Point mutations in a minibinder against bacterial ribosomal protein uS11

Target, small ribosomal subunit protein uS11: MPRTRRRSRERKFVPQGRVYIIATFNNTLITFTDPNGDVVSQSSSGAMGFRGSRKKTAFAAQRAGESAARAAITHGMRTVDVMVKGPGNGRESAIRAIAGAGIRVNSISDQTPIPHNGCRPPKRRRV

Starting minibinder, 91 residues: DLFKERILYDGDLPIIYFEDEDGNRYMLLIFKQHLEGESRIMFNVYRIIDNRYIAVASKAVPNPDDSDELTVNVRIYEEDGEVRVDGEIEQ

Structure prediction before any mutation:
Amino acid sequence: MPRTRRRSRERKFVPQGRVYIIATFNNTLITFTDPNGDVVSQSSSGAMGFRGSRKKTAFAAQRAGESAARAAITHGMRTVDVMVKGPGNGRESAIRAIAGAGIRVNSISDQTPIPHNGCRPPKRRRV
Amino acid sequence: DLFKERILYDGDLPIIYFEDEDGNRYMLLIFKQHLEGESRIMFNVYRIIDNRYIAVASKAVPNPDDSDELTVNVRIYEEDGEVRVDGEIEQ
Repeated sequence: MPRTRRRSRERKFVPQGRVYIIATFNNTLITFTDPNGDVVSQSSSGAMGFRGSRKKTAFAAQRAGESAARAAITHGMRTVDVMVKGPGNGRESAIRAIAGAGIRVNSISDQTPIPHNGCRPPKRRRV
Repeated sequence: DLFKERILYDGDLPIIYFEDEDGNRYMLLIFKQHLEGESRIMFNVYRIIDNRYIAVASKAVPNPDDSDELTVNVRIYEEDGEVRVDGEIEQ
């Protein structure tokens, strides 16, 4: 009955985890963890070598997201819950890059301390 | 239907927010994904509850020409208490 499966005892295979995105005005920090909170990979827009105004850009956040996601994928990561904090412009780009690299974003939890619906910019298109 | 639209996708409109008749809020994320040499367009739907976006439906559509500009038709509906998404690429 019991199968001899190569399971979590290898510890390098992390199919599900979390990603923490901290998007400050000056930087976007991205950390992938396993379910226990142990770091699997980490990157930031600053670590990608961008300087000055380019470090603050959505492009820099996209590159950081791609880098951290590729590293997490080498550990077998397939699905994440996203925890996002901060008002920076890079959070959406980081999330899109993570999803575009092939990691399923199962949920997003926005923990920015901003009043709900206070300054929401998104619009729907009319039909 | 919860949402039905014909959308010109060019990378500038990857996130769409909408509400159903009961006031439930959702986010539709449309993006191109390259995985193992394949290009496809993903349609991911999230239900918004307070500050959380919970994945409720997903659809992948082949994009064999790897186009960056294309028109998609998306339909999001509820069936047997579950949210479903259908997406198609117009050529």

The site on uS11 consists mainly of a helix carrying Glu92, Arg96, Ala99 and Gly100, a loop from Gly102 to Asn106, and a strand from Ser107 to Asp110. The starting binder lays its fifth strand alongside that target strand and its third strand against the end of the helix, with further contacts near the target's C-terminus. All structures and effects on binding here are computed, and none has been measured. Each design is compared with its parent, the best sequence up to that point.

1. Tyr53→Ile is predicted to impair binding. In the parent, this fifth-strand tyrosine lies against target Ile108, and the two share a backbone hydrogen bond. With isoleucine, the binder can no longer be placed reliably. Isoleucine suits strands and has the same backbone groups, so the likely problem is losing the broad aromatic surface.

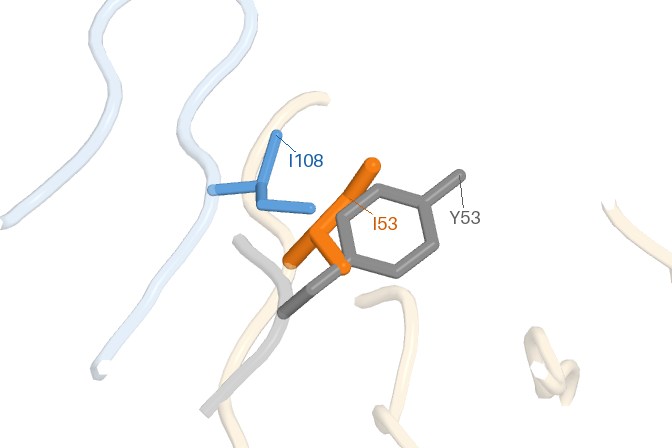
Tyr53→Ile beside target Ile108, with the old side chain in gray, the new one in orange and the target in blue. These views use one predicted model apiece and draw its polar contacts as dashes; only those that persist from model to model count as bonds in the text.

2. With Arg25→Ile, predicted binding is weaker. Binder Arg25, on the third strand, has no consistent partner on the target, yet replacing its long, charged side chain with a branched hydrocarbon leaves the docking uncertain. The contacts do not explain this result.

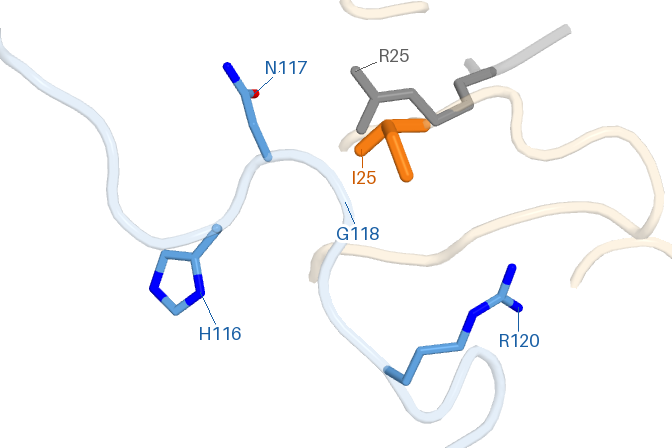
Arg25→Ile, shown with target His116, Asn117, Gly118 and Arg120.

3. Gly11→Pro improves the modelled interface. The loop glycine makes no lasting contact, whereas the proline design sits in a shifted pose where the backbones of binder Pro11 and Leu13 both hydrogen-bond to target Arg96. Proline restricts backbone motion and may hold the loop in a shape that suits the arginine. This design becomes the parent.

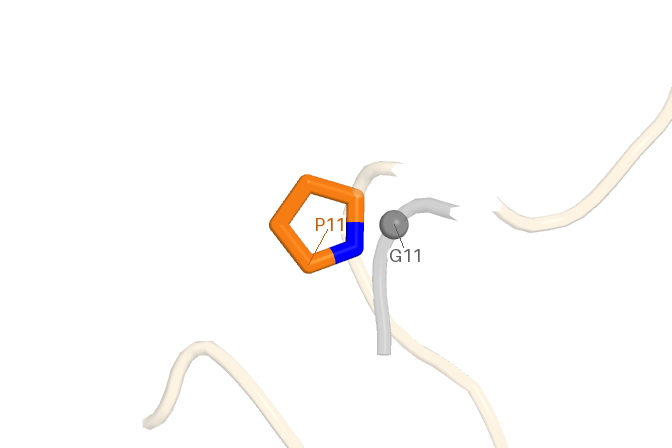
Gly11→Pro, with the old binder superimposed on the new pose.

4. Gln33→His makes predicted binding much weaker. From the binder's third strand, Gln33 hydrogen-bonds to the backbone of target Ala99 and rests against Gly100 and Gly102, where the helix ends. The histidine design has no dependable bound arrangement. Histidine can form hydrogen bonds too, but its shorter, stiffer side chain probably cannot reproduce the amide's geometry.

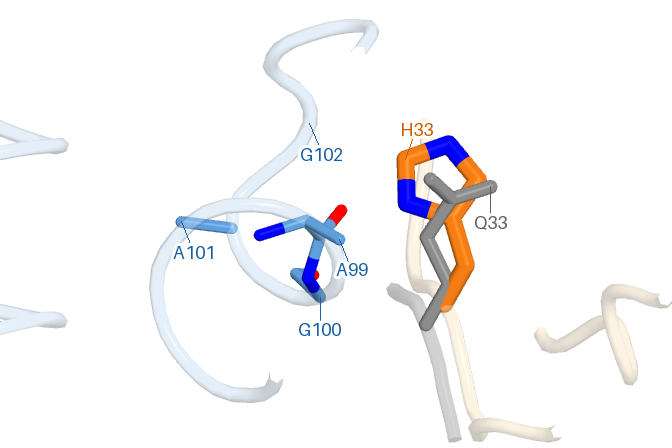
Gln33→His next to target Ala99, Gly100, Ala101 and Gly102.

5. Asn51→Val is predicted to destabilize the complex. In the loop before the binder's fifth strand, Asn51 hydrogen-bonds to the backbone of target Asp110 through both its main chain and its side chain. A valine side chain cannot form such a bond, which may be why this design's position on the target is unresolved.

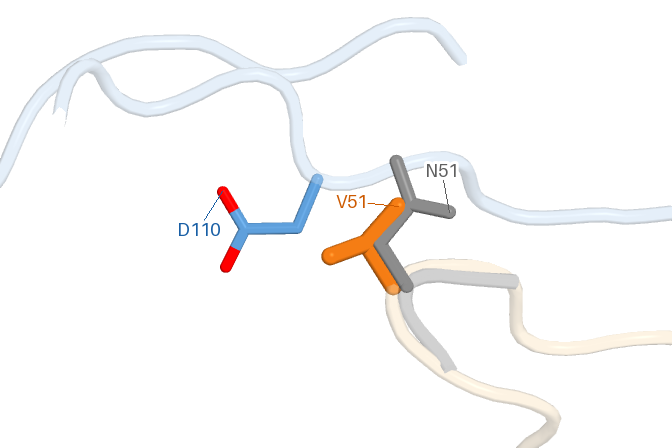
Asn51→Val beside target Asp110.

6. The mutation Gln33→Tyr sharply impairs predicted binding. The parent's bond to target Ala99 and its fit against the nearby glycines give way to a complex with no clear geometry. Tyrosine has a hydroxyl to offer, but at the far end of a rigid ring it is presumably out of place for this patch of backbone.

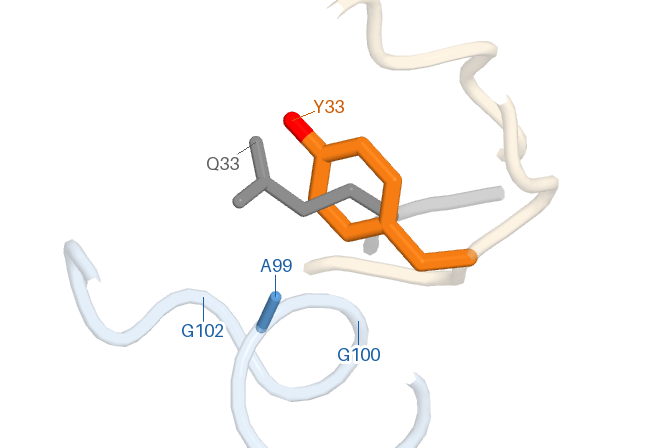
Gln33→Tyr with target Ala99, Gly100 and Gly102.

7. With Asn51→Leu, the modelled interface deteriorates. Leucine is close to asparagine in shape, but lacks the amide that bonds to the backbone of target Asp110, and again no trustworthy pose emerges. Taken with valine, this suggests that filling the space is no substitute for the polar contact.

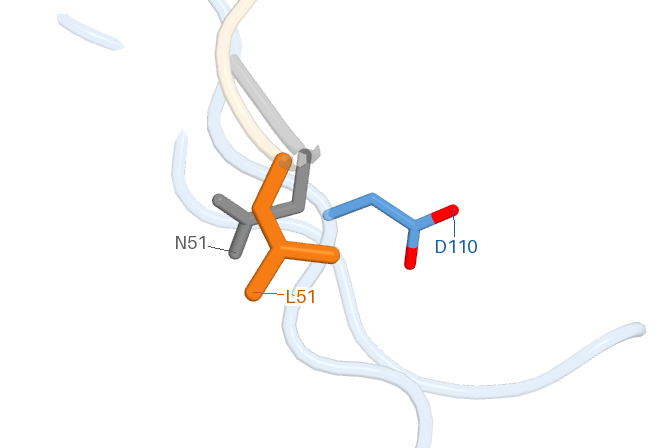
Asn51→Leu near target Asp110, with the variant overlaid on the parent's pose.

8. Ile15→Pro is predicted to stabilize the complex. Both residues sit against target Glu92 from a binder loop, so the contacts alone do not account for the gain. One possibility is that another proline near binder Pro11 stiffens the segment facing the helix. The mutation is carried forward, making the parent Gly11→Pro/Ile15→Pro.

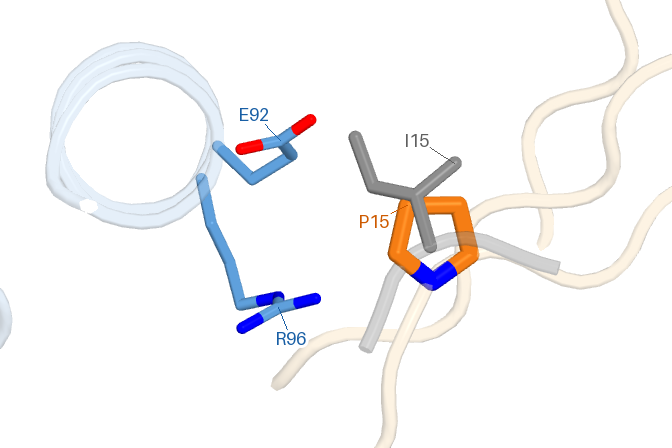
Ile15→Pro with target Glu92 and Arg96.

9. Tyr53→Trp leaves predicted binding about the same. Tryptophan keeps both the packing and the backbone bond with target Ile108, although main-chain bonds are lost between binder His34 and target Gly100 and between binder Asn51 and target Asp110. Set beside the isoleucine design, this points to a preference for an aromatic ring, with no net benefit from a larger one. The parent keeps tyrosine.

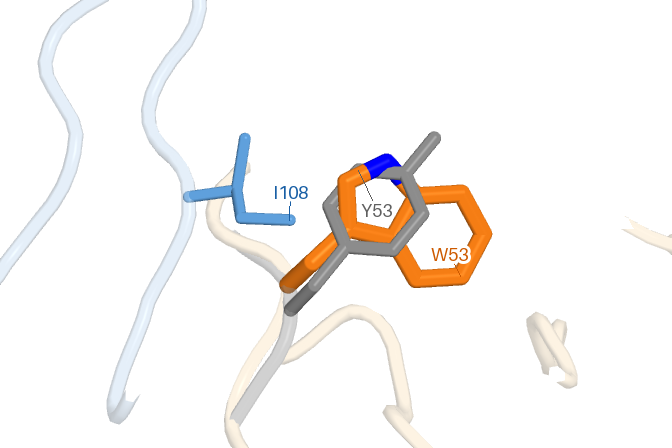
Tyr53→Trp beside target Ile108.

10. Asn51→Tyr is predicted to destabilize the complex severely. Tyrosine retains the main-chain bond to target Asp110 and lies against that residue, but the side-chain hydrogen bond is gone. All three replacements remove the small amide, so it is probably what matters here. An aromatic ring may also be a poor neighbor for a charged aspartate.

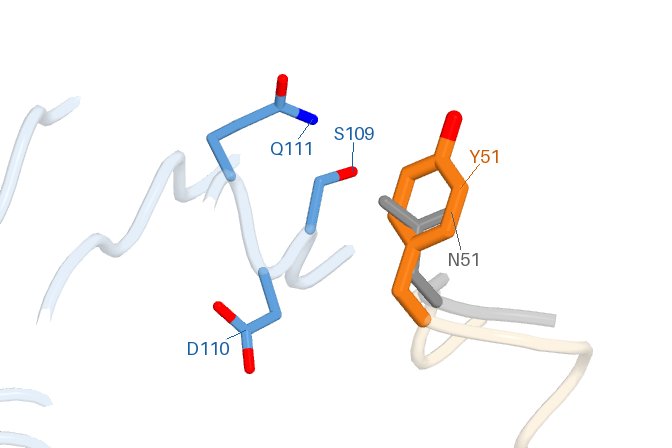
Asn51→Tyr alongside target Ser109, Asp110 and Gln111.

11. For Gln33→Phe, predicted binding is far weaker. Phenylalanine has no side-chain donor to replace glutamine's bond to target Ala99, and the binder finds no well-defined placement. Rings with and without polar groups have now fared badly, which suggests that the end of the target helix needs a slim, flexible donor.

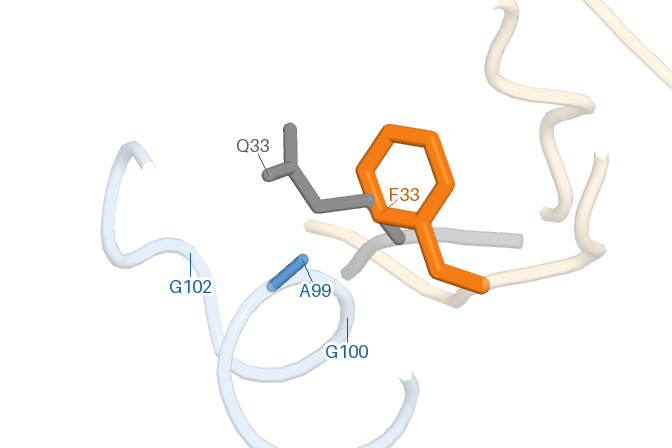
Gln33→Phe near target Ala99, Gly100 and Gly102.

12. Leu13→Trp makes no appreciable difference to the modelled interface. This binder loop position hydrogen-bonds to target Arg96 through its backbone, and tryptophan does so just as leucine does. That probably explains why so large a change of side chain matters so little. The mutation is not kept.

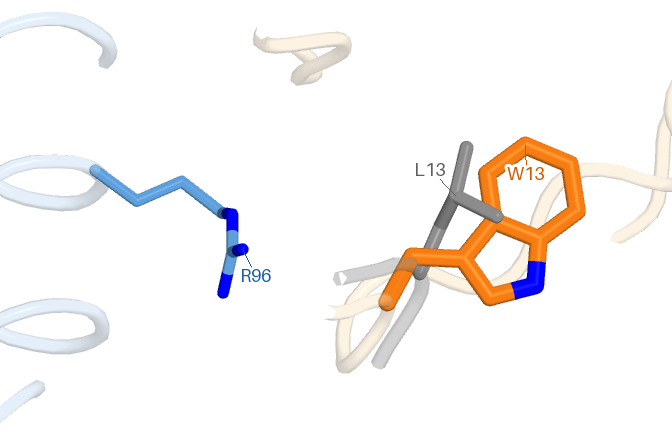
Leu13→Trp with target Arg96.

13. Arg52→Glu weakens predicted binding. The arginine, on the binder's fifth strand, only grazes target Ser107, Ile108 and Ser109, while glutamate settles against Ser109 and hydrogen-bonds to it. The added contact does not explain the decline. Reversing the charge, or partly shielding a carboxylate from water, may cost more than the bond returns.

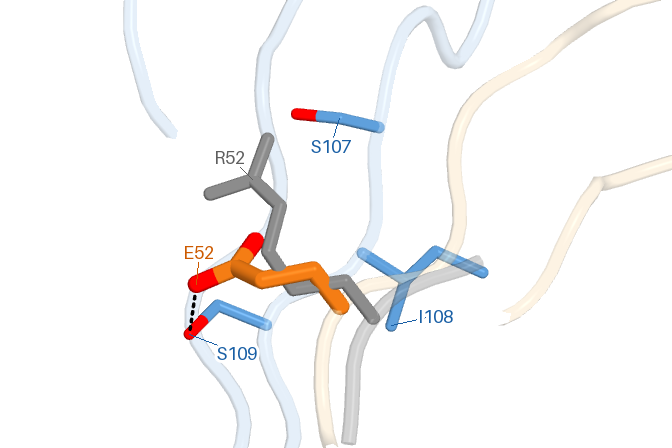
Arg52→Glu alongside target Ser107, Ile108 and Ser109.

14. With Phe31→Ala, the modelled interface deteriorates badly. The ring reaches from the binder's third strand to cover target Arg96, Ala99 and Gly100, whereas alanine maintains no contact at all. Small target residues leave this face of the helix exposed, and a methyl group seems too short to cover it.

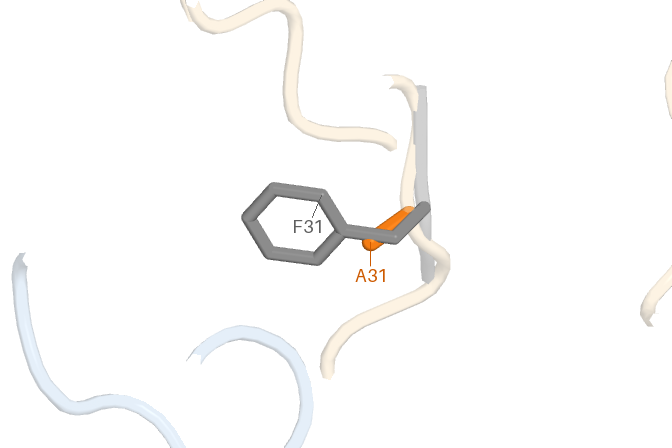
Phe31→Ala, with the old binder superimposed on the new pose.

15. Ala55→Leu makes predicted binding much stronger. On the binder's fifth strand, alanine already touches target Asn106 and shares a backbone hydrogen bond with it. Leucine preserves both interactions and also reaches target Arg104. The gain plausibly comes from that extra packing, since arginine's long hydrocarbon stem can accommodate a nonpolar neighbor. Leu55 joins the two prolines in the parent.

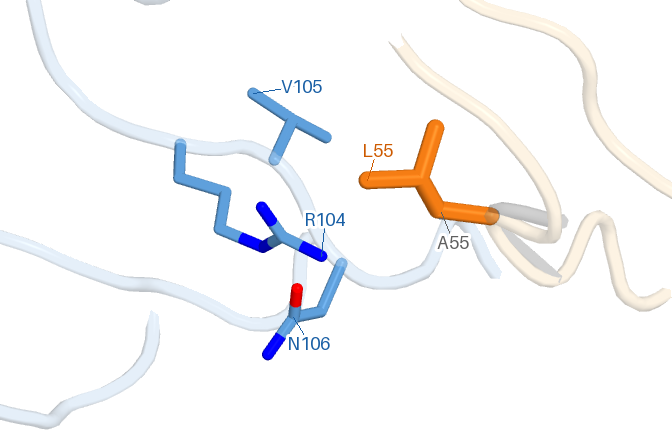
Ala55→Leu with target Arg104, Val105 and Asn106.

16. Tyr46→Ile is predicted to impair binding heavily. From the binder's fourth strand, the tyrosine hydroxyl hydrogen-bonds to the backbone of target Val105. Isoleucine has neither the length nor the polar tip for this, a likely reason that the design cannot be docked with any certainty.

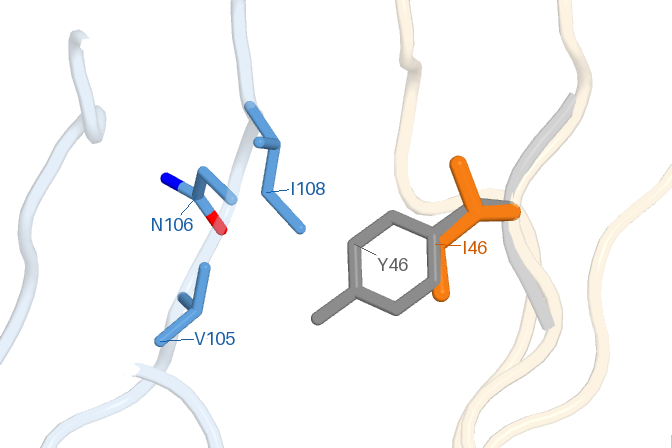
Tyr46→Ile overlaid on the parent's pose, with target Val105, Asn106 and Ile108.

17. After Phe31→Val, predicted binding is essentially unchanged. Valine still meets target Arg96 and Ala99, though not Gly100. Binder Leu29 now leans on target Arg96, while binder Leu13 loses its backbone bond to that residue. A medium-sized hydrophobic group apparently suffices where alanine does not, with the caveat that the alanine design lacks Leu55. Phenylalanine stays.

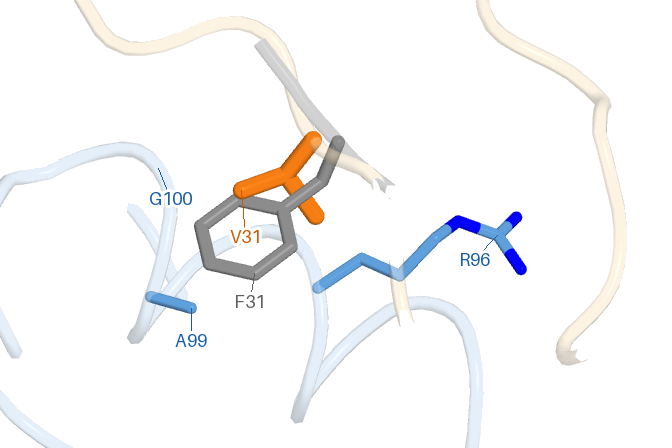
Phe31→Val with target Arg96, Ala99 and Gly100.

18. Ile30→Glu is predicted to leave the complex about as stable as before. The third-strand isoleucine hardly reaches target Arg96, whereas glutamate forms a salt bridge with it and adds a hydrogen bond from its own backbone. The pose shifts, bringing binder Leu29, Leu35 and Tyr46 against target Arg96, Gly102 and Ile108, respectively. In exchange, binder Gln33 loses its packing with target Gly102, and binder His34 its backbone bond to target Gly100. The gains and losses appear to cancel, and the parent is retained.

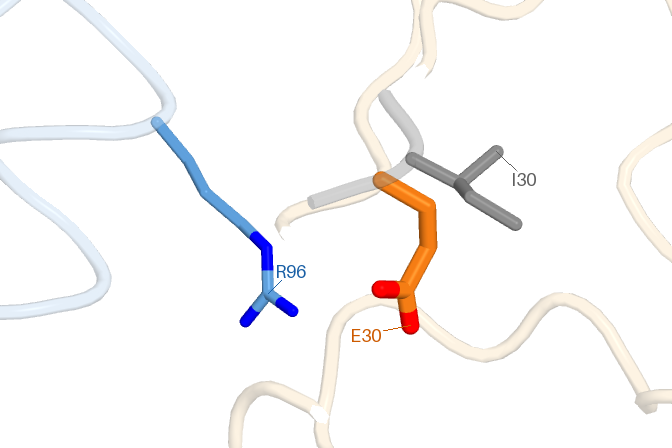
Ile30→Glu beside target Arg96.

The best design overall is number 15, Gly11→Pro/Ile15→Pro/Ala55→Leu. Its interface is modelled with confidence, and its predicted binding is much stronger than that of the starting sequence.

Final minibinder: DLFKERILYDPDLPPIYFEDEDGNRYMLLIFKQHLEGESRIMFNVYRIIDNRYILVASKAVPNPDDSDELTVNVRIYEEDGEVRVDGEIEQ

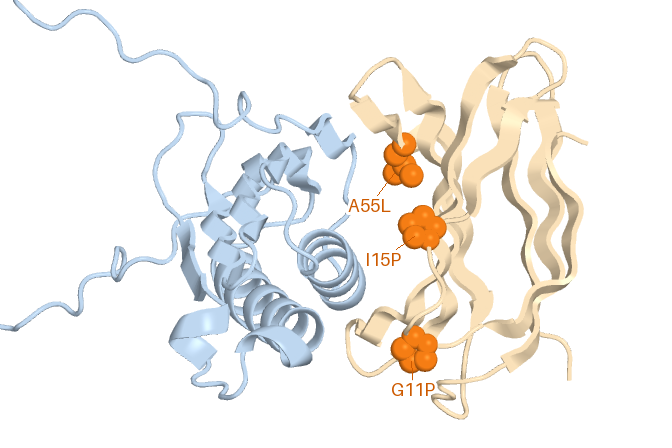
The whole final complex, with uS11 in pale blue, the binder in pale orange and the side chains of binder Pro11, Pro15 and Leu55 as orange spheres.

For this target, the predictions favor a binder that satisfies exposed backbone. Binder positions 51, 53 and 55 pair with the main chain of target Asp110, Ile108 and Asn106, and binder His34 with that of target Gly100. The side chains of binder Gln33, Tyr46 and Asn51 add bonds to the backbone of target Ala99, Val105 and Asp110. Each seems to need a polar group at a particular reach, since every replacement tried weakens predicted binding.

Around those bonds, the predictions favor an aromatic ring at binder position 53, leucine over alanine at 55, a hydrophobic residue such as phenylalanine or valine at 31, and prolines at 11 and 15 facing the target helix. They argue against rings at 33, hydrophobic or aromatic residues at 51, alanine at 31, glutamate at 52, and isoleucine at 25, 46 or 53. An extra hydrogen bond or salt bridge does not by itself promise stronger predicted binding, so weigh it against whatever the mutation gives up.